# Shaping a minibinder against YPTS_1566

The target is the UPF0319 protein YPTS_1566 from Yersinia pseudotuberculosis serotype IB, or possibly one domain of it.

Target sequence: MTLKLTPEIDLLVVDGKNMSGSLLKGADSLELNSGMHQILFKVIKPLPTDPLVLYSSPPLIVVFNAHNTRSVAIKLPVINTLRDGHQFSKNPLYQLIGDNGHPLSVRHDVLRQDHLNNSTTLETVMAAYNVGKYNASVPAFAAIPPSPVSAVPGTTIPVAGVNTPHKTASLQGENVTEQMLQYWFLQANPETQKRFLIWAKKQPIH

The binder is a 66-residue minibinder with two helices.

Starting sequence: SLTPEERQERADAVQAAPRAERKISGALQSGDDSPETRALLRAYFIAFFEANIRIMEVLERARRRQ

Predicted complex (target, then binder):
Amino acid sequence: MTLKLTPEIDLLVVDGKNMSGSLLKGADSLELNSGMHQILFKVIKPLPTDPLVLYSSPPLIVVFNAHNTRSVAIKLPVINTLRDGHQFSKNPLYQLIGDNGHPLSVRHDVLRQDHLNNSTTLETVMAAYNVGKYNASVPAFAAIPPSPVSAVPGTTIPVAGVNTPHKTASLQGENVTEQMLQYWFLQANPETQKRFLIWAKKQPIH
Amino acid sequence: SLTPEERQERADAVQAAPRAERKISGALQSGDDSPETRALLRAYFIAFFEANIRIMEVLERARRRQ
């Protein structure tokens, strides 16, 4: 069964396994076995506001059964304003849609701050959640199995820190050296950028 | 300021950048140094830079209109 992933879906934990350190973290889709699945994810969406705001939802837990469907997609409401974002964060109303276009029956929850205060890893947080008998708890995922998820491509990826908007220059032409220089410049804080520009002005040009 | 259409165009381009960044982070931290993973990493960096260039094109277009 194919779990379809739109760009705003940031997968965190699937069936008790952390997606950090996996090439699956940024995948466009994930292949799952038939049966029950539990997903922890966030919705991350840049809003068409002025200035641009990067909206980030609380971590969302959904449990569904992948029986009798070839695909599942997460259908989000329209989130275009700060108010839309606040409403979604307060009451996350979304659906899982099967290949026939109809909603699946799901259990869902929001991973609250009090769940986060007792752990250093998301795997440990989800294991504790799954012991805790909450609305989206799955006891089978409280003990993390060796490889419950079949996915393409299959490697392990840790989660990188802060998701902030970054600026970049032109990528015209296939000059990889120029692309990498522009990338690292845009990652630098404003003080480093300023020092780099002063240094660059002093360099000879051939 | 940006028009509503330019704000949407920027937001769409910015949406691509976090996804590419997550793929880059995953590949760098995987510990896998295979030719296949290096090729993926190169493709992800290109996608990340293309998204950022699109953002700059929108901002430059708006600046010239001002």

The site on the target combines strands and loops around Pro7 to Asp10, Ser20 to Asp28 and Ile44 to Leu54 with a helical surface from Val176 to Gln187. All structures and binding outcomes here are computed, and none is measured.

Each round applies mutations to the baseline, the best binder so far. At first that is the starting design, which has no reliably predicted position on the target.

## Side chains along the binder's helices

Round 1. Could F48Y+F49M cost the binder some of its grip on the target?

Prediction: No, the expected grip stays as poor as before. On helix 2, position 48 gains a hydroxyl and position 49 trades its ring for a flexible chain. Neither design docks convincingly, so contacts cannot explain the result, and the baseline stands.

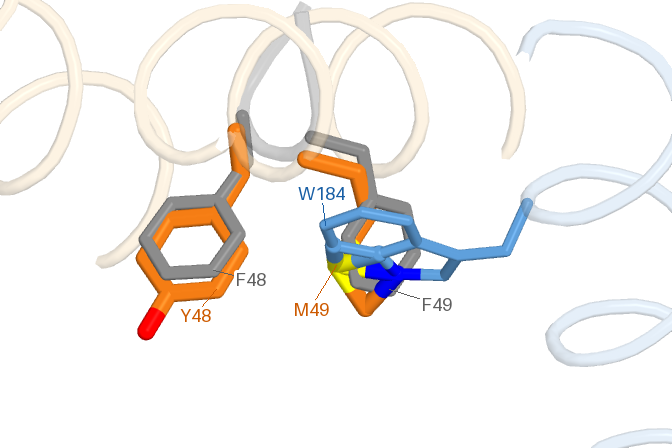
F48Y+F49M near target Trp184, with the old binder laid onto the new pose; old side chains are gray, new ones orange and target residues blue. In every panel, a dashed line is a polar contact in that particular model; some don't hold up in repeat predictions, and the text doesn't count them.

Round 2. Q29A+F49M: keep or toss, binding-wise?

Prediction: Either, as modelled binding is equally poor. Trimming the polar Gln29 on helix 1 to alanine, alongside the same methionine at 49, leaves the binder's placement uncertain. The pair is not carried forward.

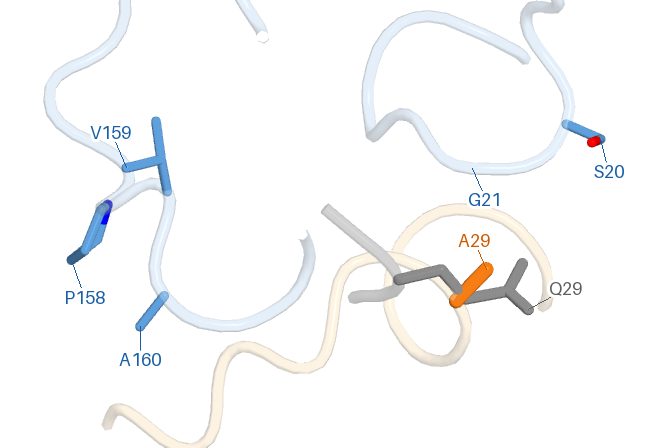
Q29A with target Ser20, Gly21, Pro158, Val159 and Ala160.

Round 3. How does binding shift, if at all, with A11I+F49W?

Prediction: It doesn't shift from its poor computed level. Both mutations add hydrophobic bulk, one on each helix. Such bulk generally helps when it has a matching surface to bury against, and no dependable fit emerges here.

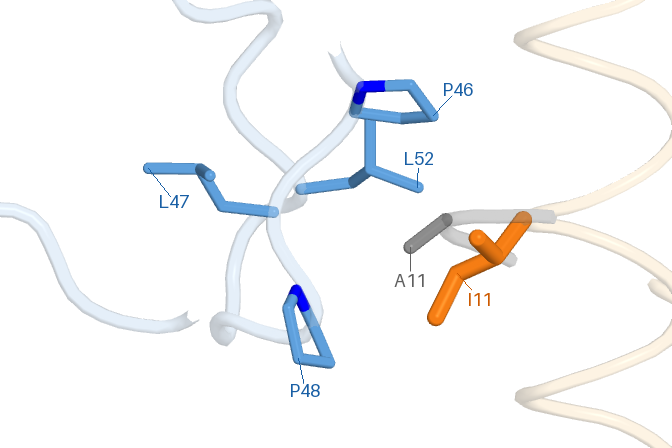
A11I with target Pro46, Leu47, Pro48 and Leu52.

Round 4. Up, down or flat: how does V14L+Q15V affect binding?

Prediction: Flat, and still poor in the model. Binder position 14 grows by a carbon, while its neighbour swaps a hydrogen-bonding amide for a branched hydrocarbon. This greasier stretch of helix 1 does not settle the binder onto the target.

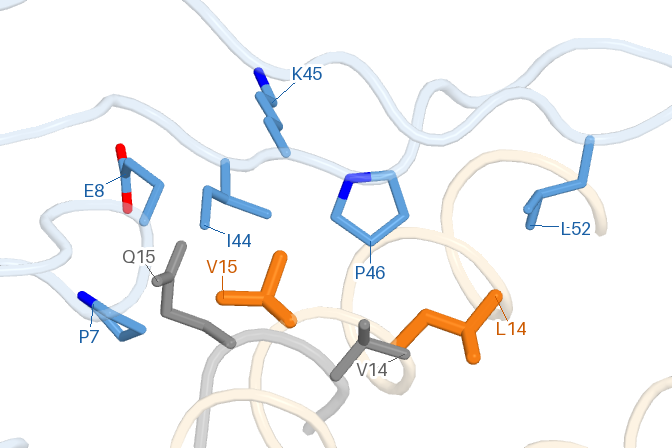
V14L+Q15V with target Pro7, Glu8, Ile44, Lys45, Pro46 and Leu52.

Round 5. Would Q15L+M56P bind the target better or worse than the baseline?

Prediction: Neither; it is expected to do just as poorly. Leucine suits a helix better than the valine just tried at 15, but proline tends to disrupt one and may strain helix 2. With no trustworthy pose, neither effect can be traced to the interface.

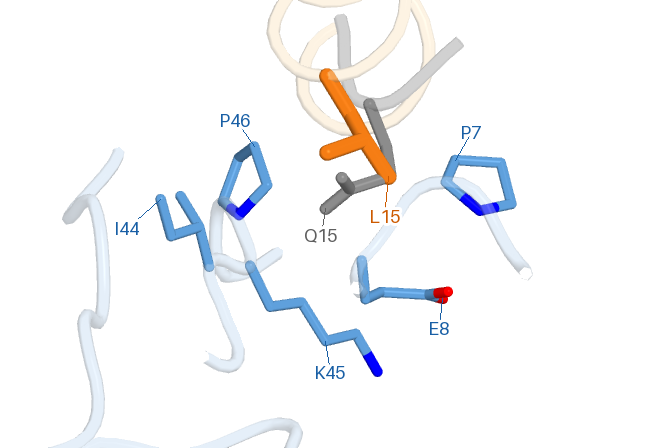
Q15L with target Pro7, Glu8, Ile44, Lys45 and Pro46.

Round 6. Is this binder improved by Q15L+R42E?

Prediction: It appears not; computed binding hardly changes. The leucine now comes with a switch from positive to negative charge on helix 2, and the docking remains unresolved.

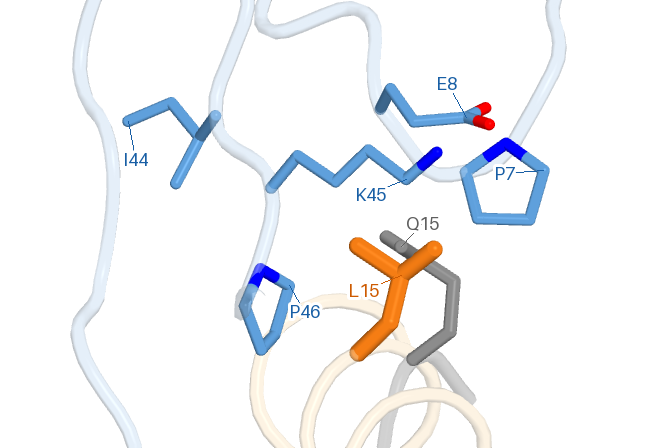
Q15L beside target Pro7, Glu8 and Ile44 to Pro46.

Round 7. Could Q15L+Q29E loosen the binder's hold?

Prediction: No, the modelled hold stays about the same. Glutamate keeps roughly the shape of binder Gln29 and adds a negative charge, again without a clear binding position. Leu15 has now brought no gain with three different partners.

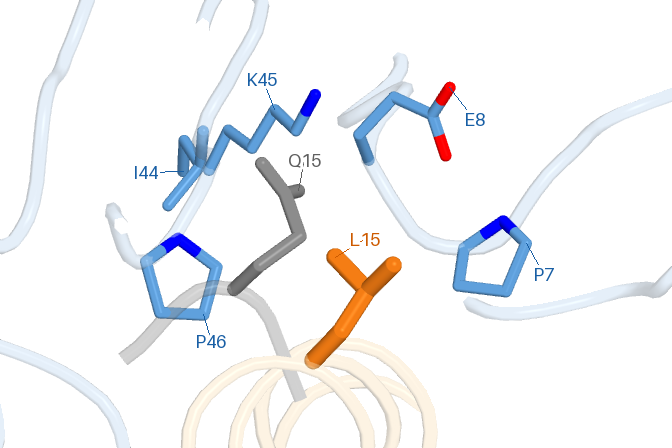
Target Pro7, Glu8, Ile44, Lys45 and Pro46 around the binder's Q15L.

Round 8. S1Y+Q15M: keep or toss?

Prediction: Either; expected binding is essentially unaffected. An aromatic ring in the loop at the binder's N-terminus and a flexible nonpolar chain at 15 leave its placement in doubt. The starting design remains the baseline.

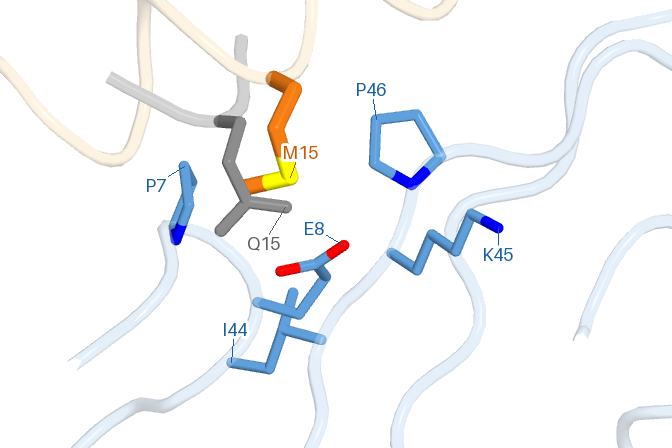
Q15M with target Pro7, Glu8, Ile44, Lys45 and Pro46.

Round 9. Does A11L+F49W shift binding in either direction?

Prediction: It doesn't, and computed binding stays poor. This repeats round 3 with the more helix-friendly leucine at binder position 11. Neither isomer yields a credible complex alongside Trp49, which suggests that branching at 11 is not the main obstacle.

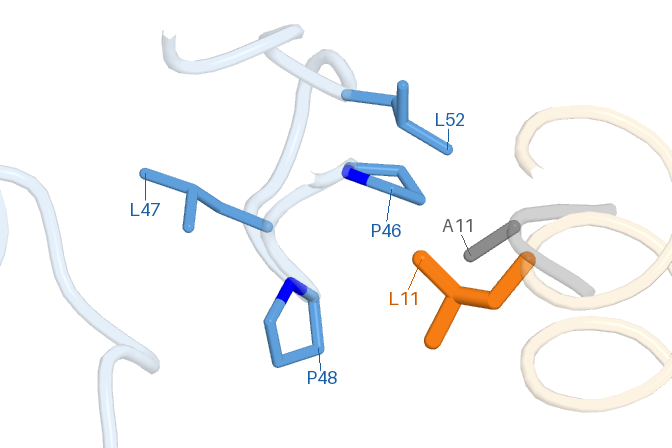
A11L with target Pro46, Leu47, Pro48 and Leu52, the old binder overlaid on the new pose.

Round 10. Does R19W+R42F send binding up, down or leave it flat?

Prediction: Flat, as poor in the model as the baseline. Each helix loses an arginine, which can form salt bridges, and gains an aromatic side chain. The binder still finds no definite seat.

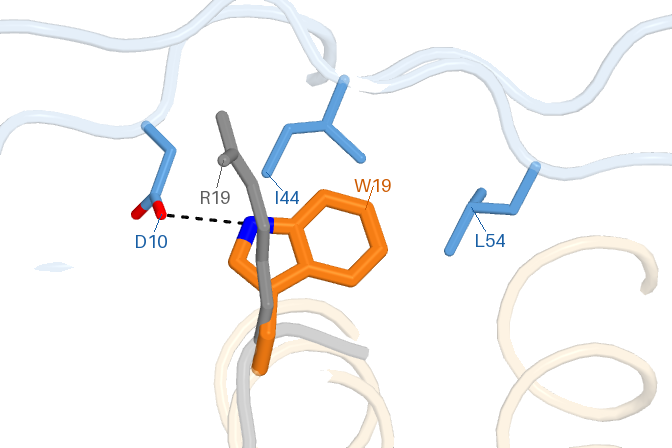
R19W with target Asp10, Ile44 and Leu54, the old binder overlaid on the new pose.

Round 11. Would R19P+R22M bind better or worse than the baseline?

Prediction: Neither; modelled binding is equally poor. Helix 1 loses two positive charges and takes on a proline, which lacks the backbone NH that helical hydrogen bonding needs. There are no reliable contacts to interpret, and the baseline is unchanged.

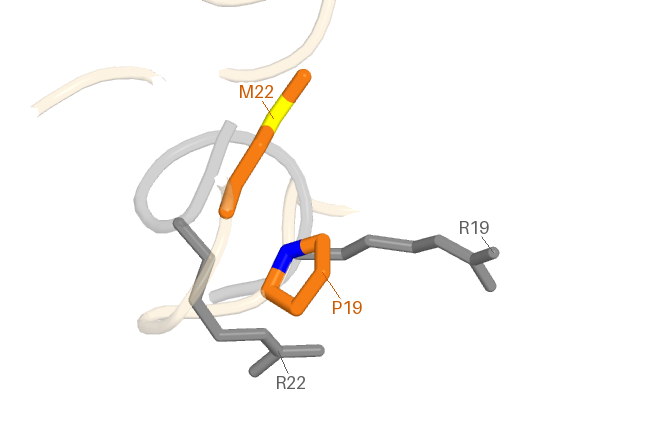
R19P+R22M, the old binder overlaid on the new pose, with no target residue close enough to draw.

## The target's Gly26 loop and helical surface

Round 12. Is this binder improved by K23R+F48Y?

Prediction: It appears so; computed binding improves, and both mutations enter the baseline. The binder now adopts a defined pose. On helix 1, its Arg23 lies against target Gly26, hydrogen-bonds to that residue's backbone and forms a salt bridge with target Asp28. On helix 2, binder Tyr48 rests against target Val176.

Arginine keeps lysine's charge but spreads it over a flat group with several hydrogen-bond donors, which plausibly lets it engage a backbone carbonyl and a carboxylate together. F48Y brings no gain with a different partner in round 1, hinting that Arg23 matters, but neither mutation is tested alone.

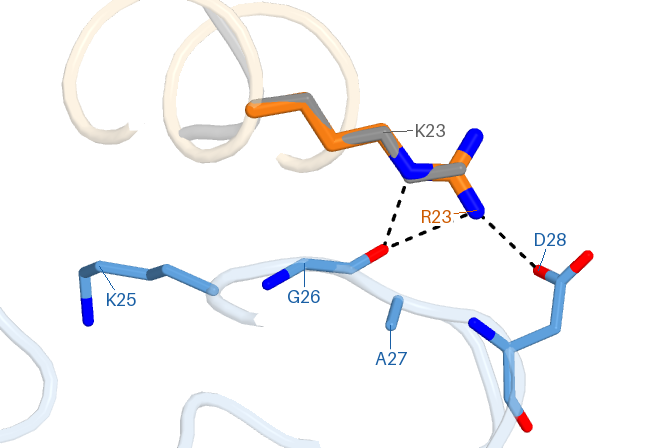
K23R with target Lys25, Gly26, Ala27 and Asp28, the old binder overlaid on the new pose.

Round 13. Could E36R+F45M cost the binder some grip?

Prediction: No, the expected grip stays much as before, and so does the baseline. Binder position 36, on helix 2, makes no lasting target contact with either charge. Further along that helix, Phe45 sits against target Met180, Tyr183 and Trp184, whereas Met45 meets Val176 and Met180 in a shifted pose.

Binder Arg7 now touches target Thr49, and binder Arg19 hydrogen-bonds to the backbone of target Leu5 and Ala27, but binder Tyr48 leaves target Val176. The gains and losses may simply cancel.

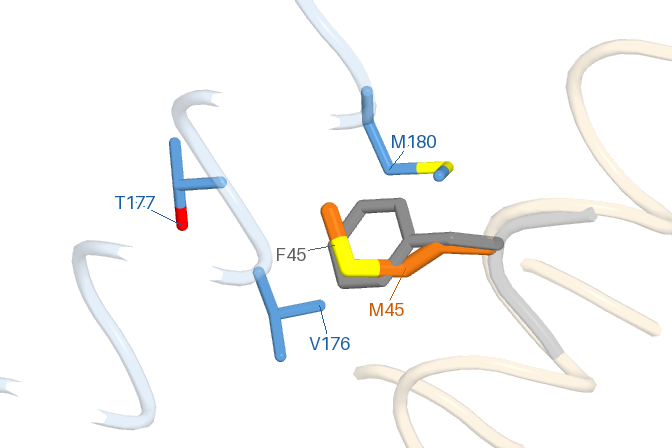
F45M with target Val176, Thr177 and Met180, the old binder overlaid on the new pose.

Round 14. A43D+F45M: keep or toss, as far as binding goes?

Prediction: Either; modelled binding is about the same, and the pair is left behind. Binder position 43, also on helix 2, has no steady partner as alanine or aspartate. This time Met45 keeps phenylalanine's contacts with target Met180, Tyr183 and Trp184, so that patch seems to accept a flexible hydrophobic chain as well as a ring. The pose moves, bringing binder Ile24 against target Leu171's neighbouring helical residues Val176 and Met180, and binder Val14 against Leu171 itself, while binder Ser30 parts from target Leu23.

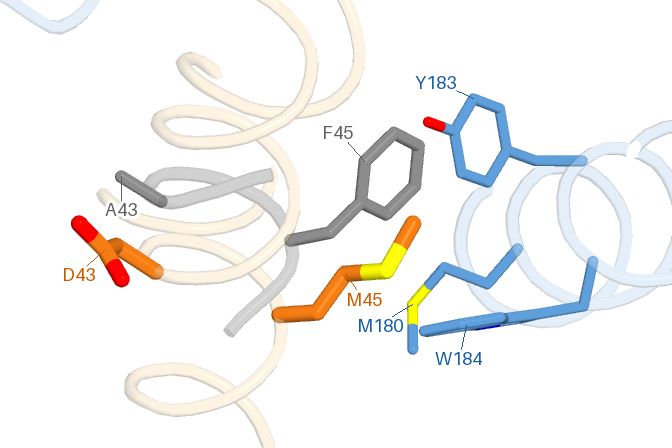
A43D+F45M with target Met180, Tyr183 and Trp184.

## The target's strands and the surfaces flanking them

Round 15. How does binding shift, if at all, with R22W+M56A?

Prediction: It shifts upward in the model, and both mutations join the baseline. On helix 1, binder Arg22 hydrogen-bonds to the backbone of target Pro7, touches target Asp10 and Lys25, and forms a salt bridge with Asp10. Trp22 gives up those polar bonds and spreads across target Ile9, Asp10, Lys25, Gly26 and Ile44. Burying a broad ring against the isoleucines may be worth more than a salt bridge that competes with water. Methionine at 22 brings no gain in round 11, though there it accompanies a proline in a binder with no settled pose.

Elsewhere, binder Pro18 reaches target Ile44 and binder Ile24 reaches target Val176 and Met180. Binder Gln15 loses its hydrogen bond to target Pro7, and binder Tyr48 loses target Val176. Position 56 on helix 2 has no persistent target contact before or after, so Trp22 is the likelier contributor, although Ala56 could act through the binder's fold.

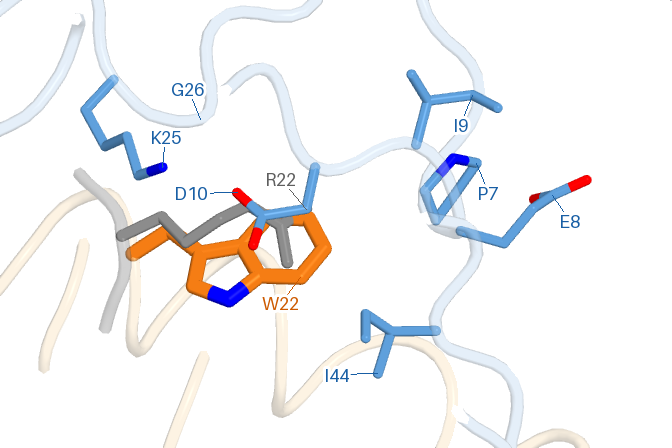
R22W with target Pro7, Glu8, Ile9, Asp10, Lys25, Gly26 and Ile44.

Round 16. Up, down or flat: what does F45M+F49M do to binding?

Prediction: Flat, as computed, so the baseline stays. Binder Met45 again covers target Met180, Tyr183 and Trp184. One helical turn away, Phe49 leans on target Met180, while its replacement only grazes Trp184. Binder Gln15 and Arg19 gain hydrogen bonds to the backbone of target Pro7 and Ala27 respectively, and binder Gln29 meets target Gly21, but Arg19 stops pressing against target Asp28. New hydrogen bonds evidently do not guarantee a net gain.

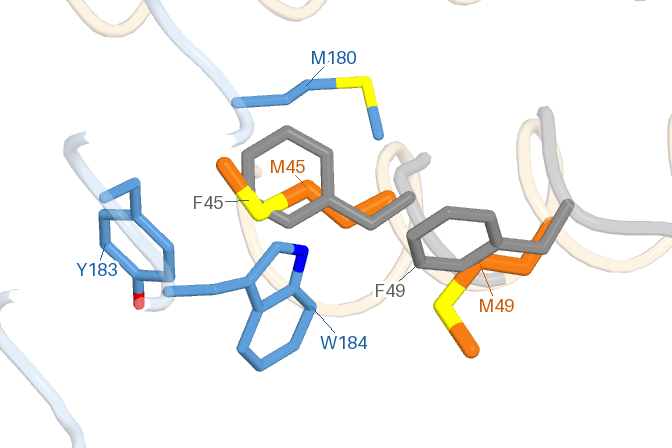
F45M+F49M with target Met180, Tyr183 and Trp184.

Round 17. Would Q8Y+L28M bind better or worse than the baseline?

Prediction: Far worse in the model, and the pair is discarded. In the baseline these residues lie toward opposite ends of helix 1, with Gln8 against target Pro48 and Leu28 against target Gln179 and Tyr183. After the mutations, the binder can no longer be placed reliably. Tyrosine may be too bulky, or methionine may fit less snugly than the branched leucine, but the loss cannot be assigned to either.

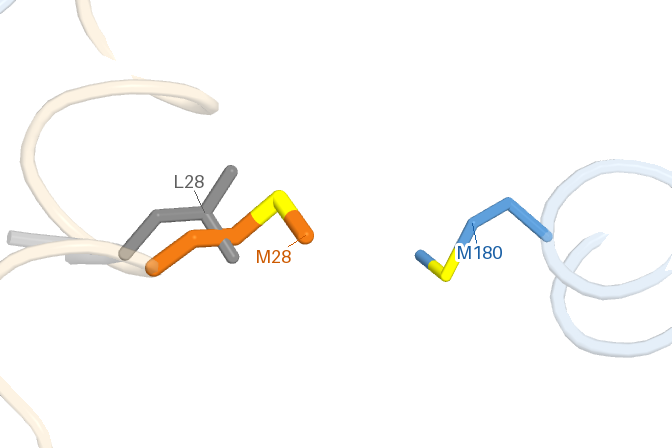
L28M with target Met180, the old binder overlaid on the new pose.

Round 18. Is this binder improved by P18I+F45M?

Prediction: It appears so, with a large gain in computed binding, and both mutations are kept. Binder Pro18 touches target Ile44, whereas Ile18 nestles against target Pro46 and Leu54. Binder Met45 retains the contacts with target Met180, Tyr183 and Trp184. Binder Arg10 gains a salt bridge to target Asp50 and binder Gln15 recovers its hydrogen bond to the backbone of target Pro7, while binder Ile24 loses target Val176.

Replacing a mid-helix proline plausibly makes helix 1 more regular while supplying a hydrophobic side chain for a nonpolar patch. F45M changes little in its three earlier pairings, which points toward Ile18, though the two mutations may cooperate.

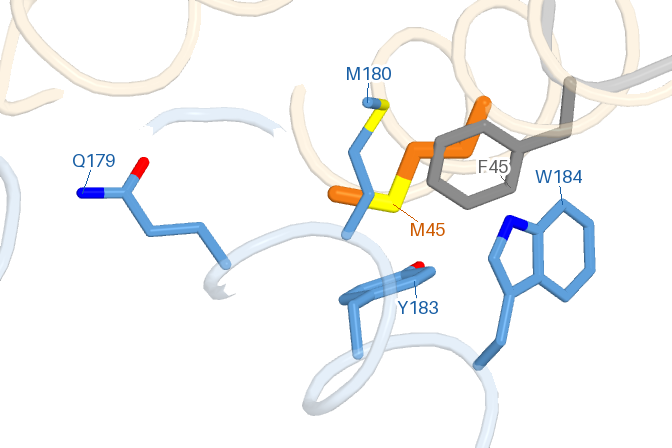
F45M with target Gln179, Met180, Tyr183 and Trp184.

## The whole interface

The best design comes from round 18 and carries P18I+R22W+K23R+F45M+F48Y+M56A. It is predicted to bind far better than the start, with a confidently modelled interface.

Final sequence: SLTPEERQERADAVQAAIRAEWRISGALQSGDDSPETRALLRAYMIAYFEANIRIAEVLERARRRQ

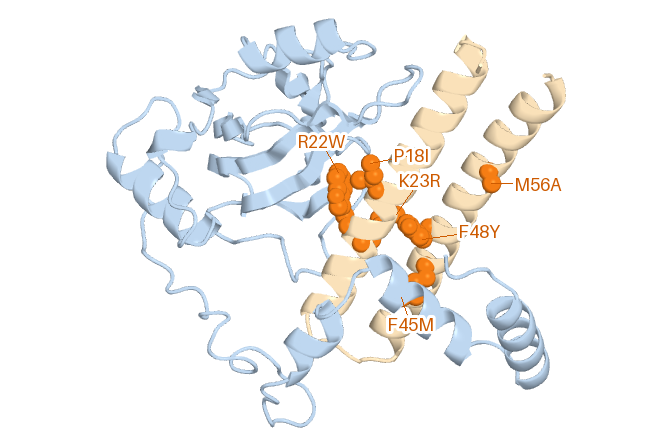
The final complex, with the target pale blue, the binder pale orange and side chains that differ from the start as orange spheres.

The predictions favor a binder whose helix 1 mixes nonpolar and charged side chains. That means a branched hydrophobic residue at 18 for target Pro46 and Leu54, a broad aromatic at 22 for target Ile9 and Ile44, and arginines at 19 and 23 for target Asp28 and the Gly26 backbone. In support, binder Arg10 pairs with target Asp50, and binder Gln15 hydrogen-bonds to the backbone of target Pro7 and Ile44.

On helix 2, they favor hydrophobic cover for target Met180, Tyr183 and Trp184, from methionine or phenylalanine at 45 flanked by binder Leu41 and Tyr48. Binder Arg42 adds a hydrogen bond to target Gln187.

They argue against combining tyrosine at binder position 8 with methionine at 28, and probably against proline in the middle of helix 1. They also give little reason to alter charges away from the interface, or to add hydrophobic bulk without a matching target surface.